Client: The target is cellular retinoic acid-binding protein 1-like, from Enteropneusta. Its sequence is: MPNFAGTWMHVKSENFSEYLKANGLNFLLASMMSKASPTLEIHQTGDEFVIRTITTMKTREQQFTVGQAFEEVHWSGGTKQSIAIFEGDKLVIKSVVDPENNPVIERELIGEDETELMMTLRKGDVVAKRYFKKRD

The starting design is a 92-residue minibinder: PIEAFFGFFSDEVMVLLLEAAPLAIKLMEYYFDGFDGDADGDDDEEVKEAQRRLDAILEELKEKAPDLDDEEIVEAFAFLVQYYDDDDDDDD

Computed backbone of the complex, before any changes:
Amino acid sequence: MPNFAGTWMHVKSENFSEYLKANGLNFLLASMMSKASPTLEIHQTGDEFVIRTITTMKTREQQFTVGQAFEEVHWSGGTKQSIAIFEGDKLVIKSVVDPENNPVIERELIGEDETELMMTLRKGDVVAKRYFKKRD
Amino acid sequence: PIEAFFGFFSDEVMVLLLEAAPLAIKLMEYYFDGFDGDADGDDDEEVKEAQRRLDAILEELKEKAPDLDDEEIVEAFAFLVQYYDDDDDDDD
């Protein structure tokens, strides 16, 4: 099982503004939110995860167990039931209801020493990626 | 500096930017924070109203300053957002 635990610093994003626009944000909000450089703090004990996303504006926390539905605050507002599963070495979070019409978030470790975390964000045909590097 | 920022835009454009900035900040906080589970219908309608007002201001901005492209508008708001954040943290 991949070990996502650690503190992860944002490095760069690709196509994230377009992903946000695909989810309904105007050009200003999409661009401004795409410039955010969050820090991720991930705690992992077996199947149990706590993921904290830290920005200058707010710290957001997700808590889940793989295979069990949980409430997730959607980036566009509102709450949805989500479920986390492993597809190989990818941690995939998707909506319980109508997953094909809702975003899919994937996380995987990459690089020689697994010191990089890549997020893939999917909405329809739009794919964005966000890259994080492990702190020390 | 803030003075160079104010001198870059006409008074009409500056008024629009200053009206839009708090709306953009409010909406970003909403979208970053997400839905906290304590929201009744009131928060949803307030967010929609703020979004409608921001969209209207952005349309007027493009009409009043057609030479100002999307990237320049984004940079102006990024600067203003930092200014408002500093105001929140400027007690020291």

How does it sit on the target?

Consultant: Binder helices 2, 3 and 4 gather around a hydrophobic helical stretch of the target, made up of Phe27, Leu28, Leu29, Met32 and Met33. Helix 2 also reaches target loop residues Met57, Lys58 and Trp75. Binder Asp33 forms a salt bridge with target Lys58, and binder Asp55 hydrogen-bonds to target Asn26. However believable, all these structures and binding effects are computed, not measured.

Client: What comes of the first round, Y30F, D70K and A78E?

Consultant: Predicted affinity is about unchanged, so the starting design remains the parent, the best design so far. In helix 4, Glu78 gains a salt bridge with target Lys35, and Lys70 rests on target Phe27 as aspartate did. Phe30 in helix 2 only grazes target Trp75, while binder Val74 loses target Leu28. Gains and losses may cancel.

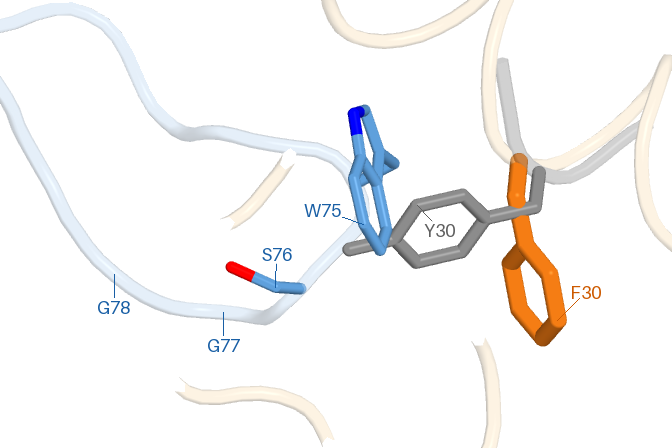
Y30F beside target Trp75, Ser76, Gly77 and Gly78, with the old side chain gray, the new one orange and target residues blue. The close-ups each come from a single predicted structure, whose polar contacts are dashed; the text counts only contacts that most of the models share.

Client: And I25V, in helix 2?

Consultant: It makes no real difference to predicted affinity and is not kept. Either side chain just brushes target Met57, which suggests a peripheral position, although the pose shifts and binder Leu54 loses target Leu28.

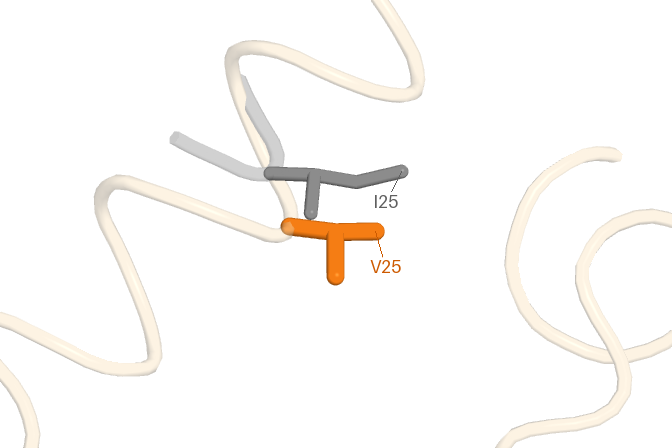
I25V, with no target residue near enough to draw.

Client: What about F32I, F35H and D70F together?

Consultant: Predicted affinity decreases sharply, and no reliable bound arrangement emerges. In the parent, Phe32 lies against target Met33, Ala36 and Met57, loop residue Phe35 against target Val73 and Gly77, and Asp70 against target Phe27. Losing the broad ring at 32 could be costly, but the three effects cannot be separated.

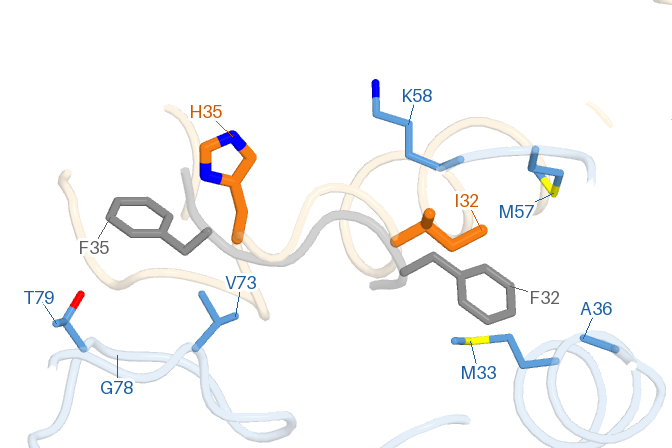
F32I and F35H among target Met33, Ala36, Met57, Lys58 and Val73.

Client: How does M28Y fare?

Consultant: It decreases predicted affinity. Met28 in helix 2 nestles against target Met32 and Met33, and a rigid, bulky tyrosine may not fit where a flexible chain does. The variant's placement is too uncertain to confirm that.

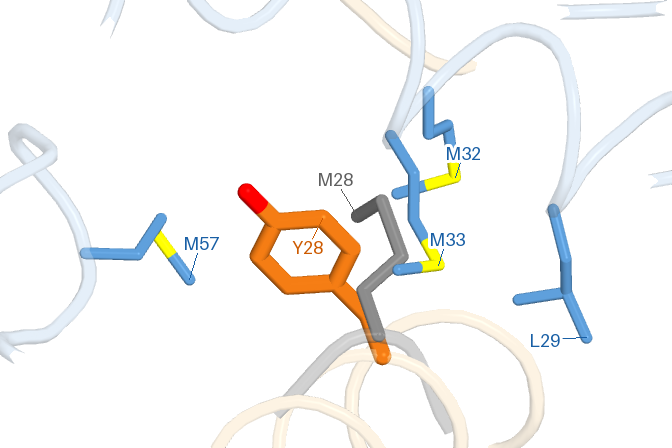
M28Y with target Leu29, Met32, Met33 and Met57.

Client: What does L54M do in helix 3?

Consultant: Predicted affinity decreases. The parent's leucine meets target Leu28 and Leu29, whereas the variant cannot be placed with confidence. Methionine is also hydrophobic, so leucine's shape may be what matters.

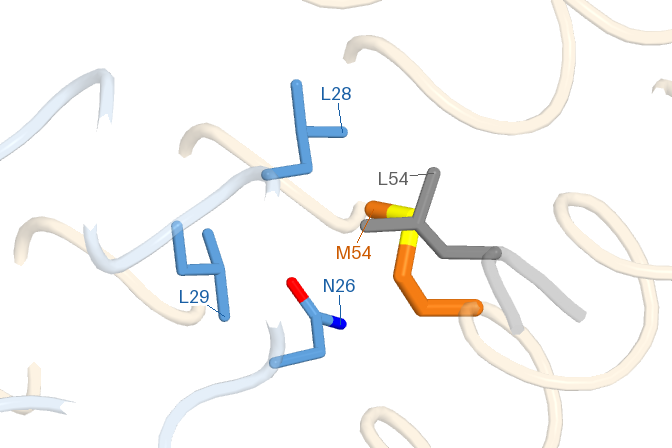
L54M near target Asn26, Leu28 and Leu29.

Client: And D70V?

Consultant: This round decreases predicted affinity too, leaving no dependable pose. Valine might seem a better partner than aspartate for target Phe27, but it branches close to the backbone, which helices tend to dislike. Since lysine was tolerated in a combination, the site may also prefer a polar residue.

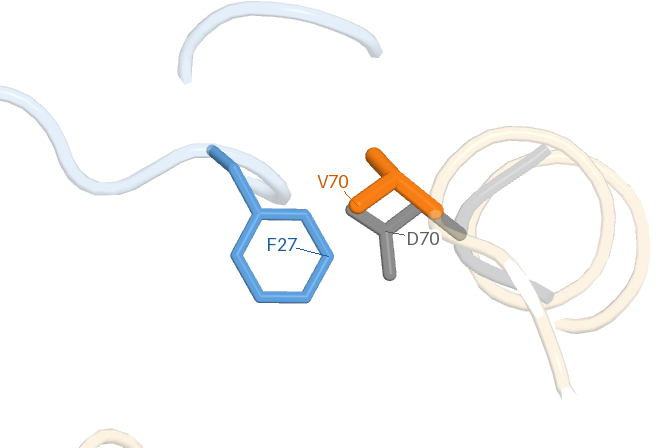
D70V next to target Phe27.

Client: What happens with L54I?

Consultant: The result is a decrease in predicted affinity. Whether isoleucine still reaches target Leu28 and Leu29 is unclear, as the complex is poorly defined. With two similar replacements both falling short, this spot appears to select for leucine's particular branching.

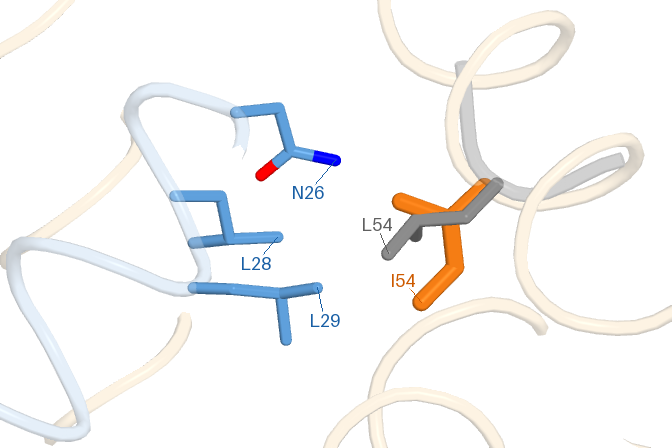
L54I near target Asn26, Leu28 and Leu29.

Client: How about E29K, D36G and A78E?

Consultant: Predicted affinity increases, and all three enter the parent. Where Ala78 only skimmed target Met32, Glu78 forms a salt bridge with target Lys35. In helix 2, Glu29 leaned on target Met57, while Lys29 lightly touches it and target Lys58. Loop position 36 has no stable contact either way. The same bridge appeared in the first round without a net gain, so it cannot simply take the credit.

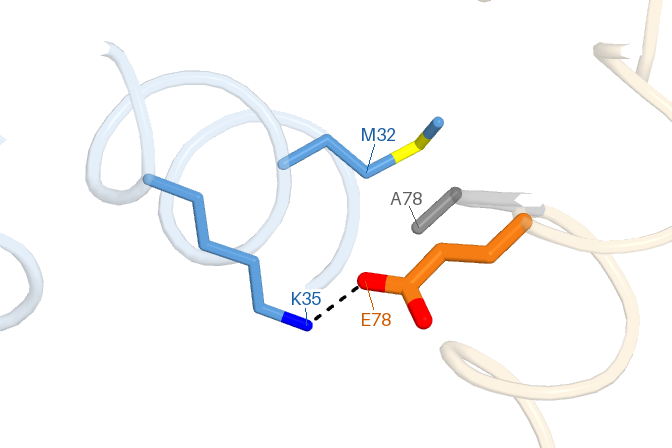
A78E with target Met32 and Lys35.

Client: What follows from D33A, in helix 2?

Consultant: It increases predicted affinity and is carried forward. Alanine still touches target Lys58, but the salt bridge is gone, and binder Tyr31 loses target Leu29. The contacts do not explain the gain. Perhaps alanine's preference for helices outweighs a charge pair that must compete with water.

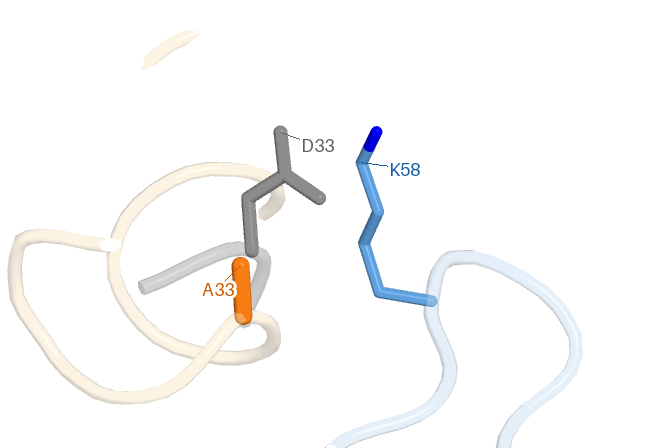
D33A beside target Lys58.

Client: And F77I, in helix 4?

Consultant: Predicted affinity increases, making this the new parent. Phenylalanine contacted target Leu28 and Met32, and isoleucine keeps only Leu28. Meanwhile binder Leu54 recovers the contact with target Leu28 that it had at the start. The smaller side chain may let neighboring helices settle closer.

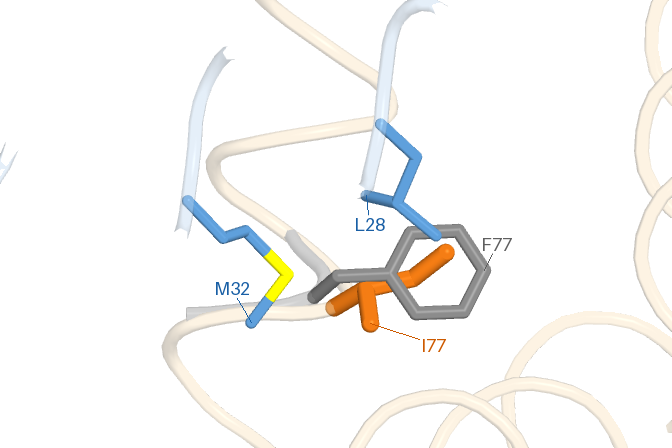
F77I with target Leu28 and Met32.

Client: What do K29T, F35L and E78R give?

Consultant: Together they decrease predicted affinity, so the parent stands. Arg78 still lies against target Met32, but puts a positive charge near target Lys35 in place of the salt bridge. Thr29 keeps target Lys58 and loses Met57, and Leu35 gives up a faint contact with target Val73. Repulsion is a plausible contributor, though it is not isolated.

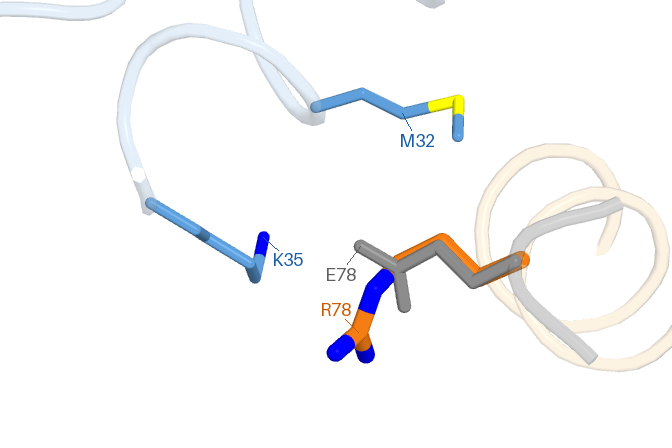
E78R with target Met32 and Lys35.

Client: And the round with A33D, K62V and E78Y?

Consultant: There is a large decrease in predicted affinity. Asp33 touches target Lys58, as alanine did, without restoring the salt bridge. Val62 in helix 3 loses lysine's contact with target Phe27. Tyr78 meets target Met32 and Lys35 but has no charge to pair, and binder Phe32 loses target Met57. Any of these could contribute.

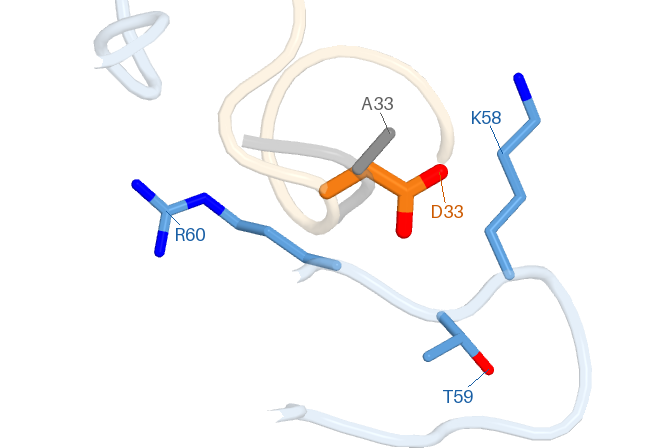
A33D near target Lys58, Thr59 and Arg60.

Client: What is the effect of A24T, in helix 2?

Consultant: Predicted affinity increases, and the substitution joins the parent. Alanine hardly reached target Leu28, Leu29 and Met32, whereas threonine sits firmly against Leu28 and Met32. Binder Ile77 also picks up target Met32. A slightly larger side chain seems to fill a gap over the hydrophobic patch.

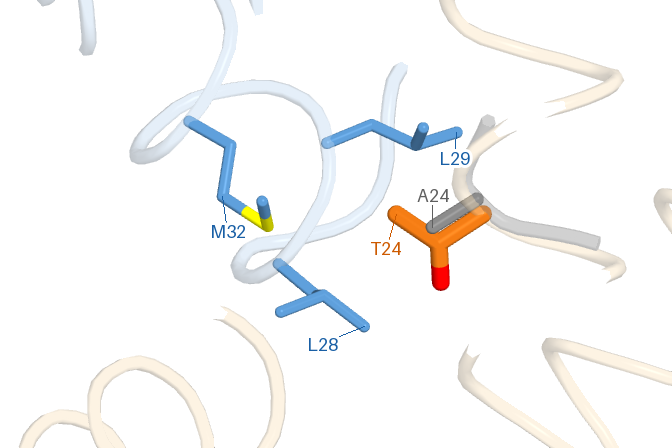
A24T among target Leu28, Leu29 and Met32.

Client: How does Y31N turn out, on the same helix?

Consultant: Predicted affinity decreases steeply. Tyrosine spans target Leu25, Met33 and Trp75, while the small, polar asparagine keeps only Met33. The pose shifts, with binder Lys29 losing target Lys58 and binder Phe35 trading target Val73 for Phe16. The aromatic ring probably anchors this side of the interface.

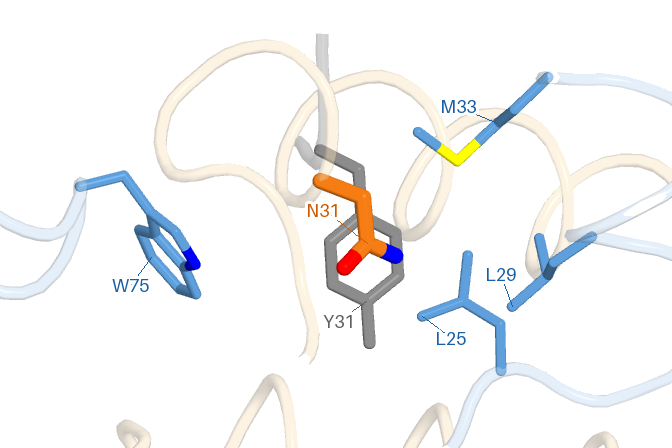
Y31N with target Leu25, Leu29, Met33 and Trp75.

Client: What about K29L?

Consultant: It greatly decreases predicted affinity. Lysine lies along target Met57 and Lys58, but leucine reaches only Met57. A long, flexible chain with a water-friendly tip may suit this loop better, though the lost contact hardly explains so large a drop.

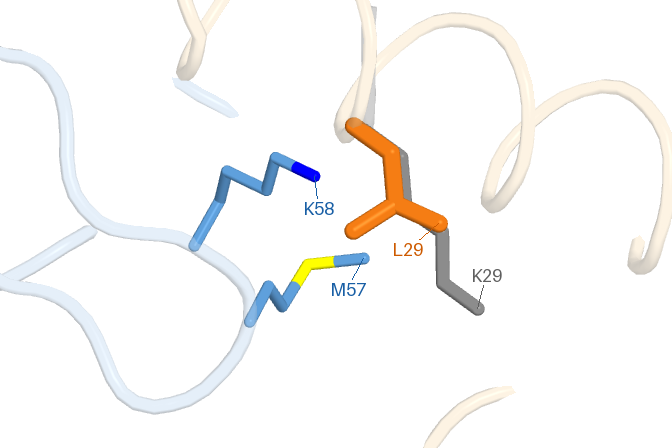
K29L beside target Met57 and Lys58.

Client: And K29R?

Consultant: Predicted affinity holds about level, and the parent keeps lysine. Arginine preserves the contacts with target Met57 and Lys58, consistent with a need for length and a polar tip. Since Lys58 is itself positive, that contact probably reflects packing along the chains.

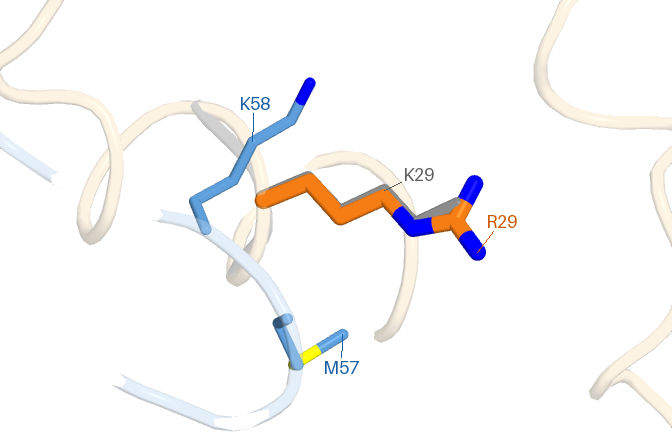
K29R beside target Met57 and Lys58.

Client: What comes of F35D, Q51M and D55N?

Consultant: The combination decreases predicted affinity. Asp35 only grazes target Val73, where phenylalanine made a solid hydrophobic contact. In helix 3, position 51 swaps a faint touch on target Gly24 for packing against target Leu29, and Asn55 retains the hydrogen bond to target Asn26. Position 35 is the visible loss, but the others may share the blame.

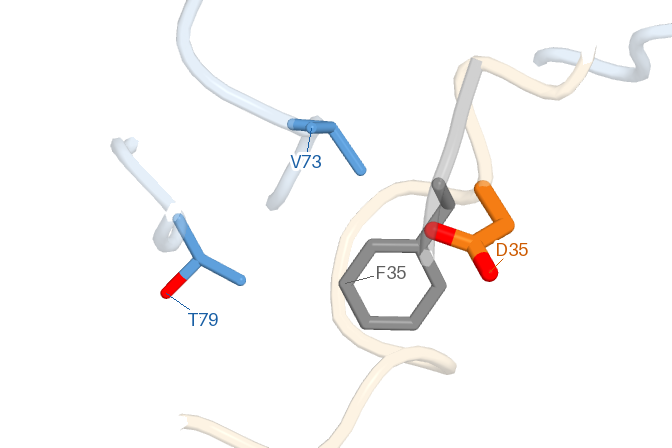
F35D near target Val73 and Thr79.

Client: And K48R, in helix 3?

Consultant: Predicted affinity stays much the same, and the parent is retained. Neither side chain makes a lasting contact with the target, and the charge is conserved.

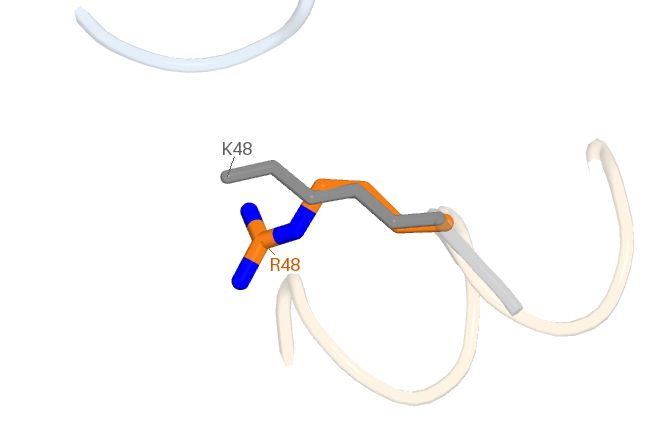
K48R, with no target residue near enough to draw.

Client: Which design is best overall?

Consultant: The one carrying A24T, E29K, D33A, D36G, F77I and A78E. Its predicted affinity is far above that of the start, and its interface is modelled with confidence. Its sequence is: PIEAFFGFFSDEVMVLLLEAAPLTIKLMKYYFAGFGGDADGDDDEEVKEAQRRLDAILEELKEKAPDLDDEEIVEAIEFLVQYYDDDDDDDD

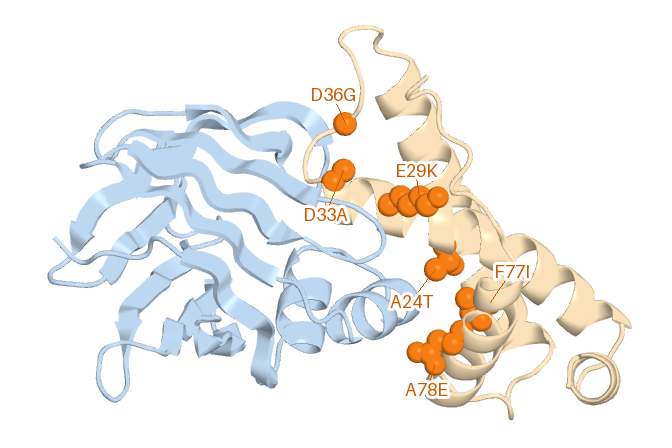
The whole final complex, with the target pale blue, the binder pale orange and side chains that differ from the start as orange spheres.

Client: So what does this target want from a binder?

Consultant: The predictions favor a closely fitted, mostly hydrophobic cover for its helical patch. On the binder, that means leucine at 54 against target Leu28 and Leu29, flexible methionine at 28 against target Met32 and Met33, and modestly sized Thr24 and Ile77 over target Leu28 and Met32. Binder Leu58, Lys62, Asp70, Ile73 and Val74 surround target Phe27.

Toward the target's loops, they favor aromatic Tyr31, a long lysine or arginine at 29, and alanine over aspartate at 33. Binder Phe32, Phe35 and a glutamate at 78 facing target Lys35 also look useful, though those positions changed only in combinations.

They disfavor a small polar residue at 31, leucine at 29, tyrosine at 28, valine at 70, even conservative swaps at 54, and possibly a positive charge beside target Lys35. Fit appears to count for more than simply adding hydrophobic residues or salt bridges.